Designing a nanobody against a DUF2383 domain-containing protein

The target is a DUF2383 domain-containing protein from an unclassified Planctomycetota bacterium, and the sequence used may be one domain of it. The site is a helical surface that mixes aromatic, aliphatic, polar and charged side chains.

Target sequence: MDAARDPAGSPPRDLARAHRSLVVDMKLALLSEIGARAIYNHLGRHAHDAELESMLGRLNQEGAEVVVRLQDLIRGLGGRPRRTSFRRRAMARILARASRVIGLRPVLRVCLNAEETVERWYGEYHLFLMRLGDRERARTCTELAEIKHLHAQALSAWIQNLPSR

Starting nanobody: QVQLQESGGGLVQAGDSLRLSCAASGRINSNDIMGWFRQAPGKEREFVAASIMVTVYADSVKGRFTISRNNAKNTVYLQMNSLKPEDTAVYYCVASAGSLVMFRLGESPSNYWGQGTQVTVSS

Modelled complex:
């Protein structure tokens, strides 16, 4: 097969199939976003440091906007986005309570890893959508990736400055 | 950084089963994709199966192949049943920190590829 005629891979022959594949992927990202928000909410409610509470509140609020935009992307691509996840909310509550025993640093590192992961996913969704000629949705994905990048930076800075336990 | 070692390939008869294994050295997160591609002689490399929170298969192998994963051992397995001569190929293990849609195309910037293991299915 001539790779030169297909420098970024073959365009999908069936646009509906391409959209369905992307929707499966975006639903995984949505679960991660829902989980992260729940963790930020529980940690923020019980934070004893005003600056930490403020940062977690901001991440939660900006995360709400990311969830809405991601749901709109899924819907526009023909998918049915979930509104919430009881399993992820339960896991978040357990993890937030566990921070009292294992410390805050490991929990924030879980969040940091999730933010970096979804940042990479949104960047690749951009690449995929550009292959389909969908510049509008590709730009939305880049904007989501930038939000995740800033969240990762905030978490990383906090982890670096957190007192040793 | 990440190194992948396939094993379990070989020569079998049509209708036989074979199990491929792939062990990763280095850091692999449970959220990372692990999966398989194959390349038959004279053909382009094609997607076979992937495992993350869900499993995904190429249409040509659905119902015959099963991917499974042991995160504690950083190992992914491909159980291949009812093998056909058309399944003859070099099978590559692939790991990725990227998205599933770009993984399936074989074009995720985050892909790490194994050396490949030969599977030959005779009539």
């Amino acid at each position: 097969m001539d790779a030169a005629r297909d420098p970024a891979g073959s365009p999908p022959r069936d646009l509906a199939r391409a959209h369905r594949s992307l929707v499966v992927d975006m639903k995984l990202a949505l679960l991660s976003e829902i989980g992260a928000r729940a963790i930020y909410n529980h940690l923020g409610r019980h934070a004893h440091d005003a600056e930490l509470e403020s940062m977690l509140g901001r991440l939660n609020q900006e995360g709400a906007e990311v969830v809405v935009r991601l749901q709109d992307l899924i819907r526009g691509l023909g998918g049915r986005p979930r509104r919430t996840s009881f399993r992820r909310r339960a896991m978040a509550r357990i993890l937030a309570r566990a921070s009292r025993v294992i410390g805050l640093r490991p929990v924030l590192r879980v969040c940091l890893n999730a933010e970096e992961t979804v940042e990479r996913w949104y960047g690749e969704y951009h690449l995929f959508l550009m292959r389909l000629g969908d510049r509008e949705r590709a730009r939305t994905c880049t904007e989501l990736a930038e939000i995740k990048h800033l969240h990762a930076q905030a978490l990383s800075a906090w982890i670096q400055n957190l007192p040793s336990r | 950084q990440v190194q992948l070692q396939e094993s379990g390939g070989g020569l079998v008869q049509a209708g036989d089963s074979l199990r491929l294994s792939c062990a990763a050295s280095g850091r692999i997160n449970s959220n990372d994709i692990m999966g398989w591609f194959r390349q038959a002689p004279g053909k382009e490399r094609e997607f076979v199966a992937a495992s993350i929170m869900v499993t995904v298969y190429a249409d040509s192998v659905k119902g015959r192949f099963t991917i499974s994963r042991n995160n504690a051992k950083n190992t992914v397995y491909l159980q291949m049943n009812s093998l056909k001569p058309e399944d003859t190929a070099v099978y590559y293990c692939v790991a990725s920190a990227g998205s599933l849609v770009m993984f399936r195309l074989g074009e995720s910037p985050s892909n790490y590829w194994g050396q490949g293991t030969q599977v030959t299915v005779s009539s």

All structures and outcomes here are computed, so experiments might show something different. Residues are numbered sequentially along each chain, not by an antibody scheme. Each variant is made from and compared with the incumbent, the best nanobody so far. Target residues are marked as such, and all others belong to the nanobody, whose binding loops are CDR1, CDR2 and CDR3.

Q: In CDR2, Ile52 rests against target Trp121. What comes of changing isoleucine 52 to leucine?

A: The modelled interaction gets stronger, and Leu52 is kept. Leucine meets the same tryptophan. It is as large and hydrophobic as isoleucine but branches farther from the backbone, which may fit the ring more comfortably.

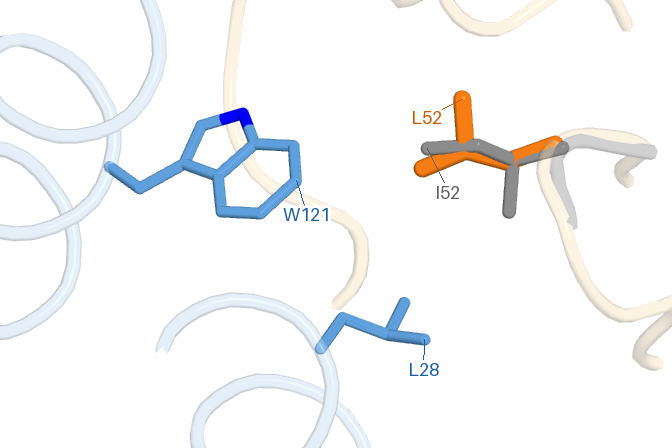
Isoleucine 52 to leucine beside target Leu28 and Trp121, with the old side chain gray, the new one orange and target residues blue. The close-ups each come from a single predicted structure, whose polar contacts are dashed; only those that persist from model to model count as bonds in the text.

Q: Arg104 in CDR3 has marginal contact with target Ser21, possibly a hydrogen bond. How does arginine 104 to tyrosine fare?

A: It is predicted to bind worse, so Arg104 stays. The tyrosine lies against target Arg17 and Ser21, and the nanobody shifts. Val101 and Leu105 reach target Ala18, but Leu52, Val54 and Val101 lose target Trp121, Leu28 and Ser21, respectively. The new packing apparently fails to repay those losses.

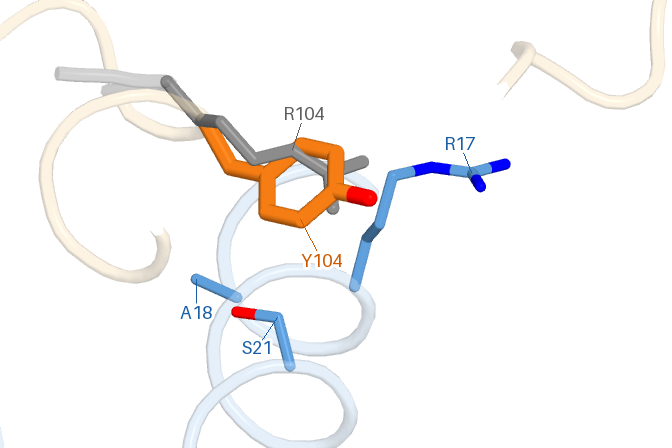
Arginine 104 to tyrosine, with target Arg17, Ala18 and Ser21.

Q: Asp32 in CDR1 has no lasting contact with the target. What does aspartate 32 to asparagine do?

A: Predicted affinity is higher, and Asn32 joins the incumbent. It finds no steady partner either, so contacts do not explain the gain. Removing a negative charge might affect the loop or its electrostatic surroundings.

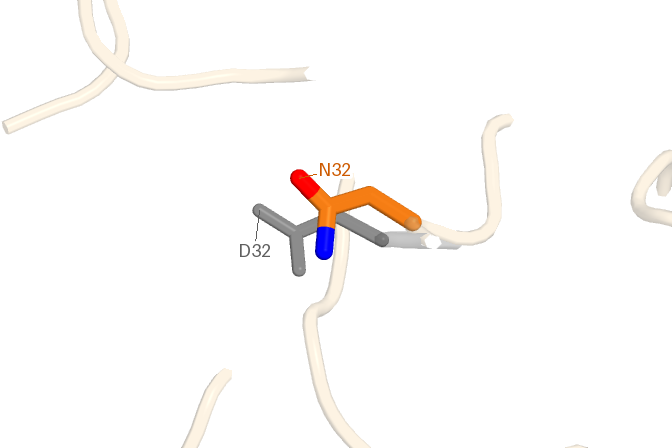
Aspartate 32 to asparagine, with no target residue near enough to draw.

Q: Leu52 touches target Leu28 and Trp121. In CDR3, Ser99 nestles among target Trp121, Glu124 and Tyr125, and Pro109 leans on that glutamate. What follows from leucine 52 to proline, serine 99 to arginine and proline 109 to threonine?

A: The calculation strongly disfavors the variant, and it is dropped. The nanobody can no longer be placed reliably. Arginine may crowd the site, and adding or removing proline may reshape a loop, but these effects cannot be separated.

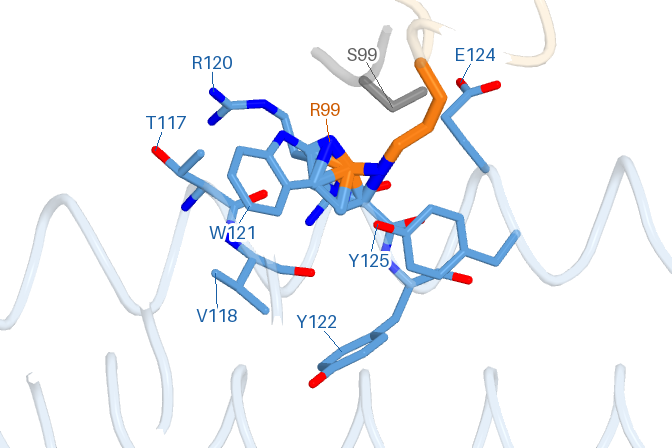
Serine 99 to arginine, with target residues including Trp121, Glu124 and Tyr125.

Q: Ser99 also hydrogen-bonds to target Glu124 through both backbone and hydroxyl. What about serine 99 to asparagine alone?

A: Predicted affinity is far lower, and serine stays. Again no dependable bound arrangement emerges. Asparagine is polar too and only modestly larger, which suggests that this position depends on serine's small size or the exact placement of its hydroxyl.

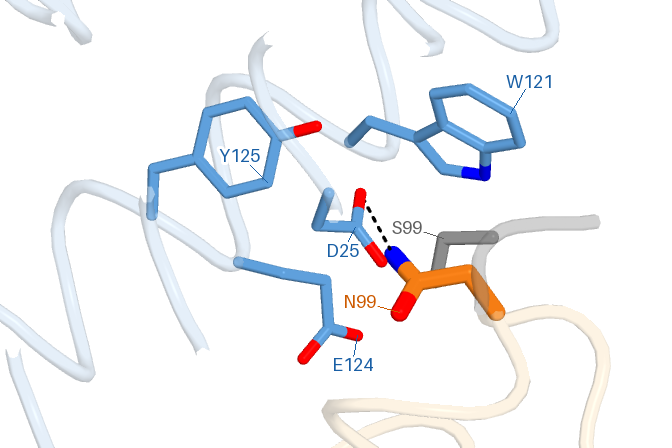
Serine 99 to asparagine, with target Asp25, Trp121, Glu124 and Tyr125.

Q: Asn111 in CDR3 has no regular partner on the target. What is the effect of asparagine 111 to aspartate?

A: The modelled interaction is about the same, and the incumbent stands. Aspartate likewise makes no steady contact, which may be why its charge matters little. Elsewhere, Ala97 settles against target Arg120 without evident benefit.

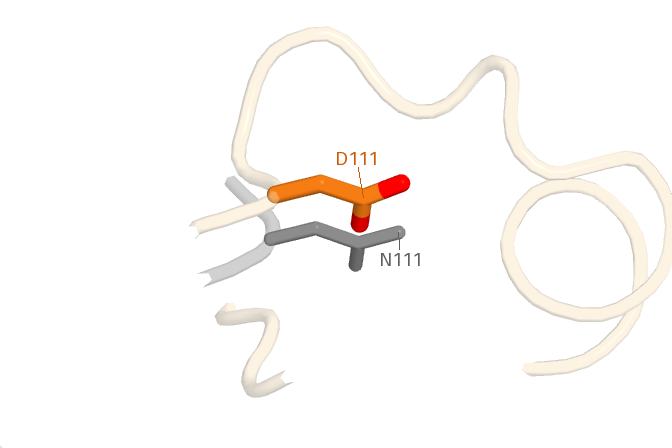
Asparagine 111 to aspartate, with no target residue within drawing range.

Q: Thr55 in CDR2 makes no sustained target contact, while Ala97 in CDR3 has a backbone hydrogen bond to target Arg120. How do threonine 55 to glutamate and alanine 97 to leucine fare together?

A: The pair outperforms the incumbent in silico, and both are carried forward. Leu97 keeps the bond and also lies against target Arg120, while Glu55 has no steady partner. Leucine can pack along an arginine's hydrocarbon stem, which may outweigh the like-charged Arg27 now approaching the same residue. Neither replacement is tested alone, however.

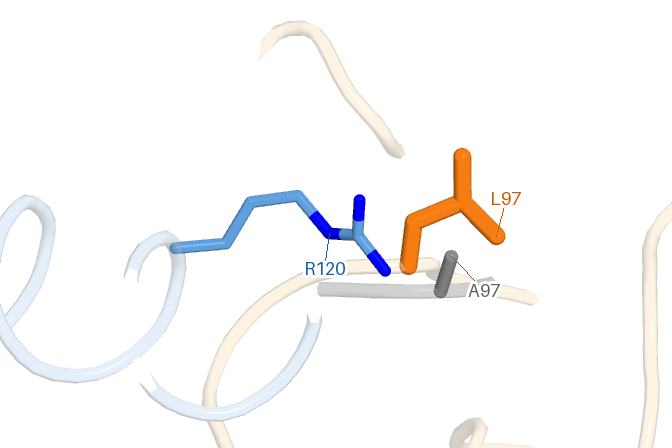
Alanine 97 to leucine, with target Arg120.

Q: Asn29 in CDR1 only grazes target Asn113. What happens with asparagine 29 to tyrosine?

A: Predicted affinity is essentially unchanged, and tyrosine is not adopted. Asn31 gains a hydrogen bond to target Thr117, and Arg27 is no longer close to target Arg120. The ring itself still only skims target Asn113, so it seems to add little useful surface.

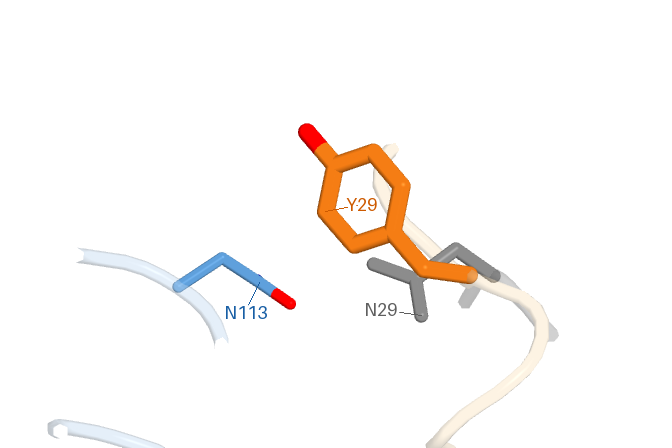
Asparagine 29 to tyrosine, with target Asn113.

Q: Val54 in CDR2 touches target Leu28. In CDR3, Leu105 lies against target Phe128 and Arg131, and Glu107 forms a salt bridge with that arginine. What of valine 54 to arginine, leucine 105 to lysine and glutamate 107 to aspartate?

A: The modelled interaction gets much weaker, and none is kept. Arg54 still meets target Leu28 and Lys105 still meets target Phe128, but the lysine brings positive charge near target Arg131, which the shorter Asp107 scarcely reaches. Trading attraction for repulsion is a plausible cause, though any of the replacements may contribute.

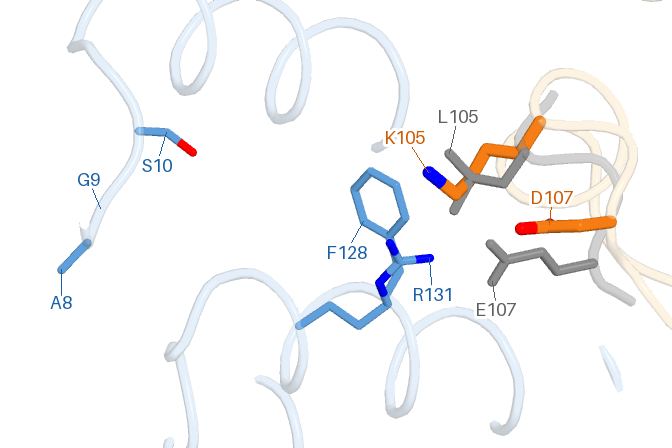
Leucine 105 to lysine and glutamate 107 to aspartate, with target residues including Phe128 and Arg131.

Q: Val101 in CDR3 sits among target Ser21, Leu22, Asp25 and Phe128, and Glu107 pairs with target Arg131. What results from valine 101 to leucine with glutamate 107 to leucine?

A: This variant is predicted to bind far worse and is set aside. Leu101 keeps valine's partners, but the salt bridge disappears. Met53 gains target Trp121, while Leu52 loses target Leu28 and Ser99 loses target Tyr125. The missing charge pair, the extra bulk at 101 or both could be responsible.

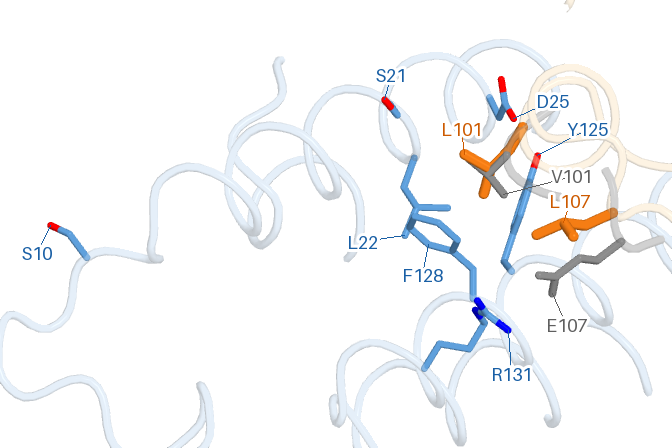
Valine 101 to leucine and glutamate 107 to leucine, with target residues including Leu22, Asp25, Phe128 and Arg131.

Q: Asn29 brushes target Asn113, Met53 in CDR2 rests on target Leu28, and Asn111 has no steady partner. What do asparagine 29 to arginine, methionine 53 to glycine and asparagine 111 to aspartate bring?

A: The calculation favors the combination, which becomes the incumbent. Arg29 and Gly53 make only faint contact with target Asn113 and Leu28, respectively, while Asn31 gains a hydrogen bond to target Thr117. That bond also appeared with Tyr29 without benefit, so it is a doubtful explanation. Glycine may let CDR2 settle differently, but no single replacement can be credited.

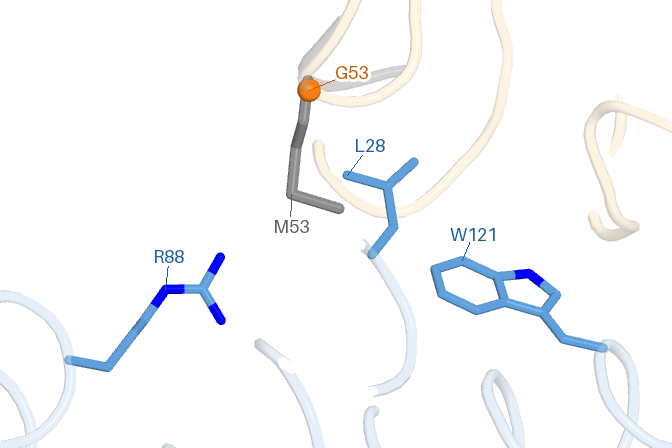
Methionine 53 to glycine, with target Leu28, Arg88 and Trp121.

Q: Asn31 in CDR1 now hydrogen-bonds to target Asn113 and Thr117, and Leu97 holds target Arg120. How does the design respond to asparagine 31 to lysine and leucine 97 to tyrosine?

A: It underperforms by a wide margin in silico, and both are discarded. Lys31 loses the hydrogen bonds and merely brushes target Ala114, Thr117 and Trp121. Tyr97 touches target Arg120 but lacks the backbone bond. The larger side chains probably disturb polar contacts that need precise spacing.

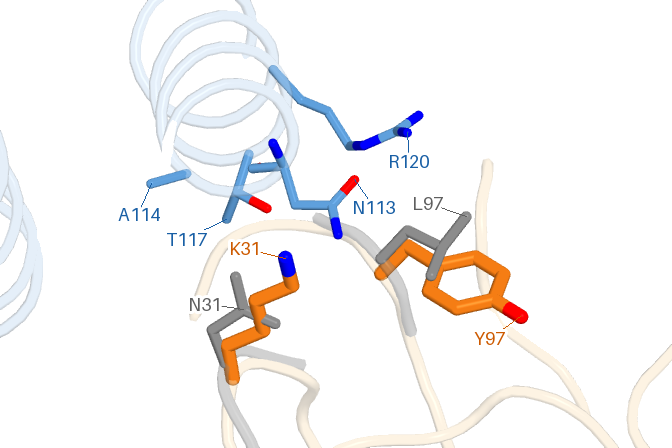
Asparagine 31 to lysine and leucine 97 to tyrosine, with target Asn113, Ala114, Thr117 and Arg120.

Q: Leu100 in CDR3 has a backbone hydrogen bond to target Asp25, and Glu107 bridges to target Arg131. What comes of leucine 100 to threonine and glutamate 107 to arginine?

A: Predicted affinity is much lower, leaving the incumbent in place. There is no trustworthy bound structure to inspect. Arginine might repel target Arg131, and threonine's branching near the backbone might distort the loop.

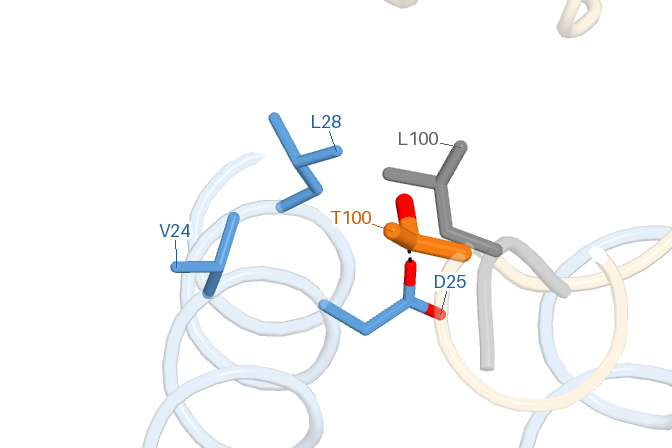
Leucine 100 to threonine, with target Val24, Asp25 and Leu28.

Q: Val54 makes hydrophobic contact with target Leu28. What does valine 54 to tryptophan do?

A: The modelled interaction weakens sharply, so valine remains. Tryptophan covers target Val24 and Leu28, and Met102 and Pro109 reach target Leu127. However, Asn31 loses its hydrogen bonds and Leu52 leaves target Trp121. The big ring seems to gain local contact at the expense of more valuable contacts elsewhere.

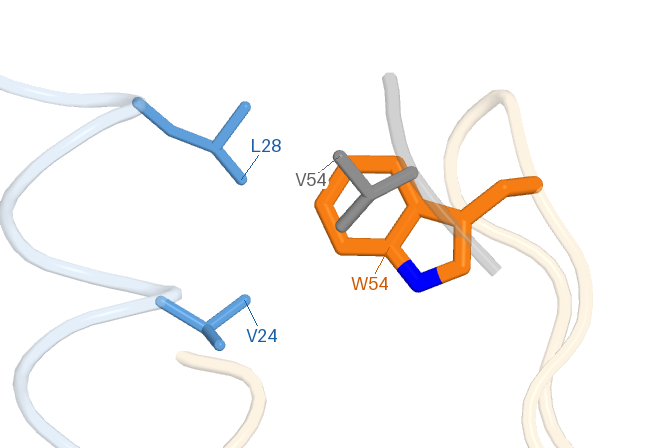
Valine 54 to tryptophan, with target Val24 and Leu28.

Q: Asn31 bonds to target Asn113 and Thr117, Leu52 spans target Leu28 and Trp121, and Val101 fits beside target Leu22 and Phe128. What about asparagine 31 to serine, leucine 52 to phenylalanine and valine 101 to threonine?

A: The set is heavily disfavored by the calculation and is not kept. Thr101 hydrogen-bonds to target Ser21 and Asp25 but loses target Leu22. Ser31 has no steady partner, and Phe52 retains only target Leu28. Val54 also leaves that leucine, and Asp59 loses a salt bridge to target Arg17. The new hydrogen bonds apparently cannot offset such widespread losses.

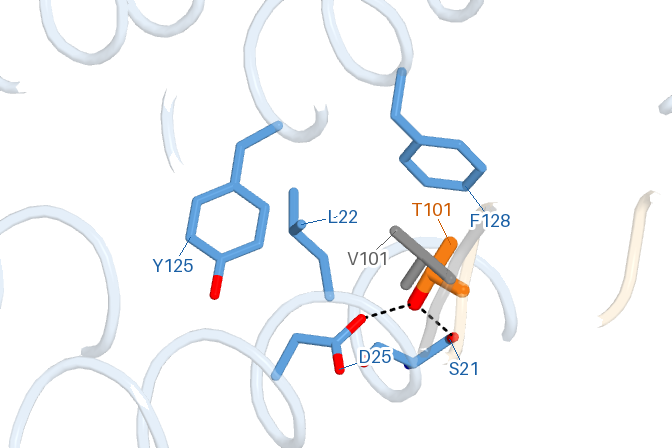
Valine 101 to threonine, with target Ser21, Leu22, Asp25, Tyr125 and Phe128.

Q: Arg29 lightly touches target Asn113, and Val54 sits against target Leu28. What follows from arginine 29 to asparagine and valine 54 to alanine?

A: The variant is predicted to bind worse, and the incumbent holds. Both positions keep their partners, but Asn31 loses its bond to target Thr117. Alanine may offer too little packing surface, or restoring Asn29 may alter CDR1.

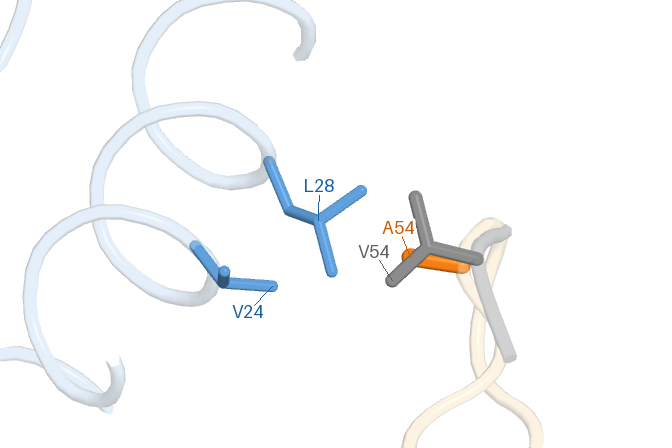
Valine 54 to alanine, with target Val24 and Leu28.

The best design overall carries Arg29, Asn32, Leu52, Gly53, Glu55, Leu97 and Asp111. It is predicted to bind far better than the starting nanobody, and its interface is modelled with confidence.

Final nanobody: QVQLQESGGGLVQAGDSLRLSCAASGRIRSNNIMGWFRQAPGKEREFVAASLGVEVYADSVKGRFTISRNNAKNTVYLQMNSLKPEDTAVYYCVASLGSLVMFRLGESPSDYWGQGTQVTVSS

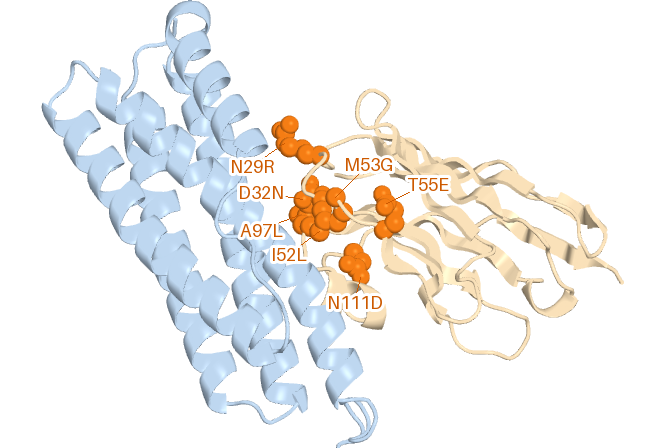
The final complex, with the target pale blue, the nanobody pale orange and side chains that differ from the start as orange spheres.

Against this target, the predictions favor a CDR3 anchored by backbone hydrogen bonds: Leu97 to target Arg120, Gly98 to target Trp121, Ser99 to target Glu124, and Leu100 and Val101 to target Asp25. They favor a small hydroxyl side chain at 99, while Met102, never varied, covers target Glu124 and Phe128. Combined replacements suggest, less firmly, leucine at 97, a compact hydrophobic residue at 101 and an acid at 107 long enough to reach target Arg131.

In the other loops, the favored design has moderate aliphatic side chains, with Leu52 against target Trp121 and both Leu52 and Val54 against target Leu28. The amide of Asn31 bonds to target Asn113 and Thr117, Asp59 pairs with target Arg17, and neutral asparagine is preferred to aspartate at 32. The predictions argue against enlarging Ser99, placing tryptophan at 54 or tyrosine at 104, and probably against bringing positive charge near target Arg131.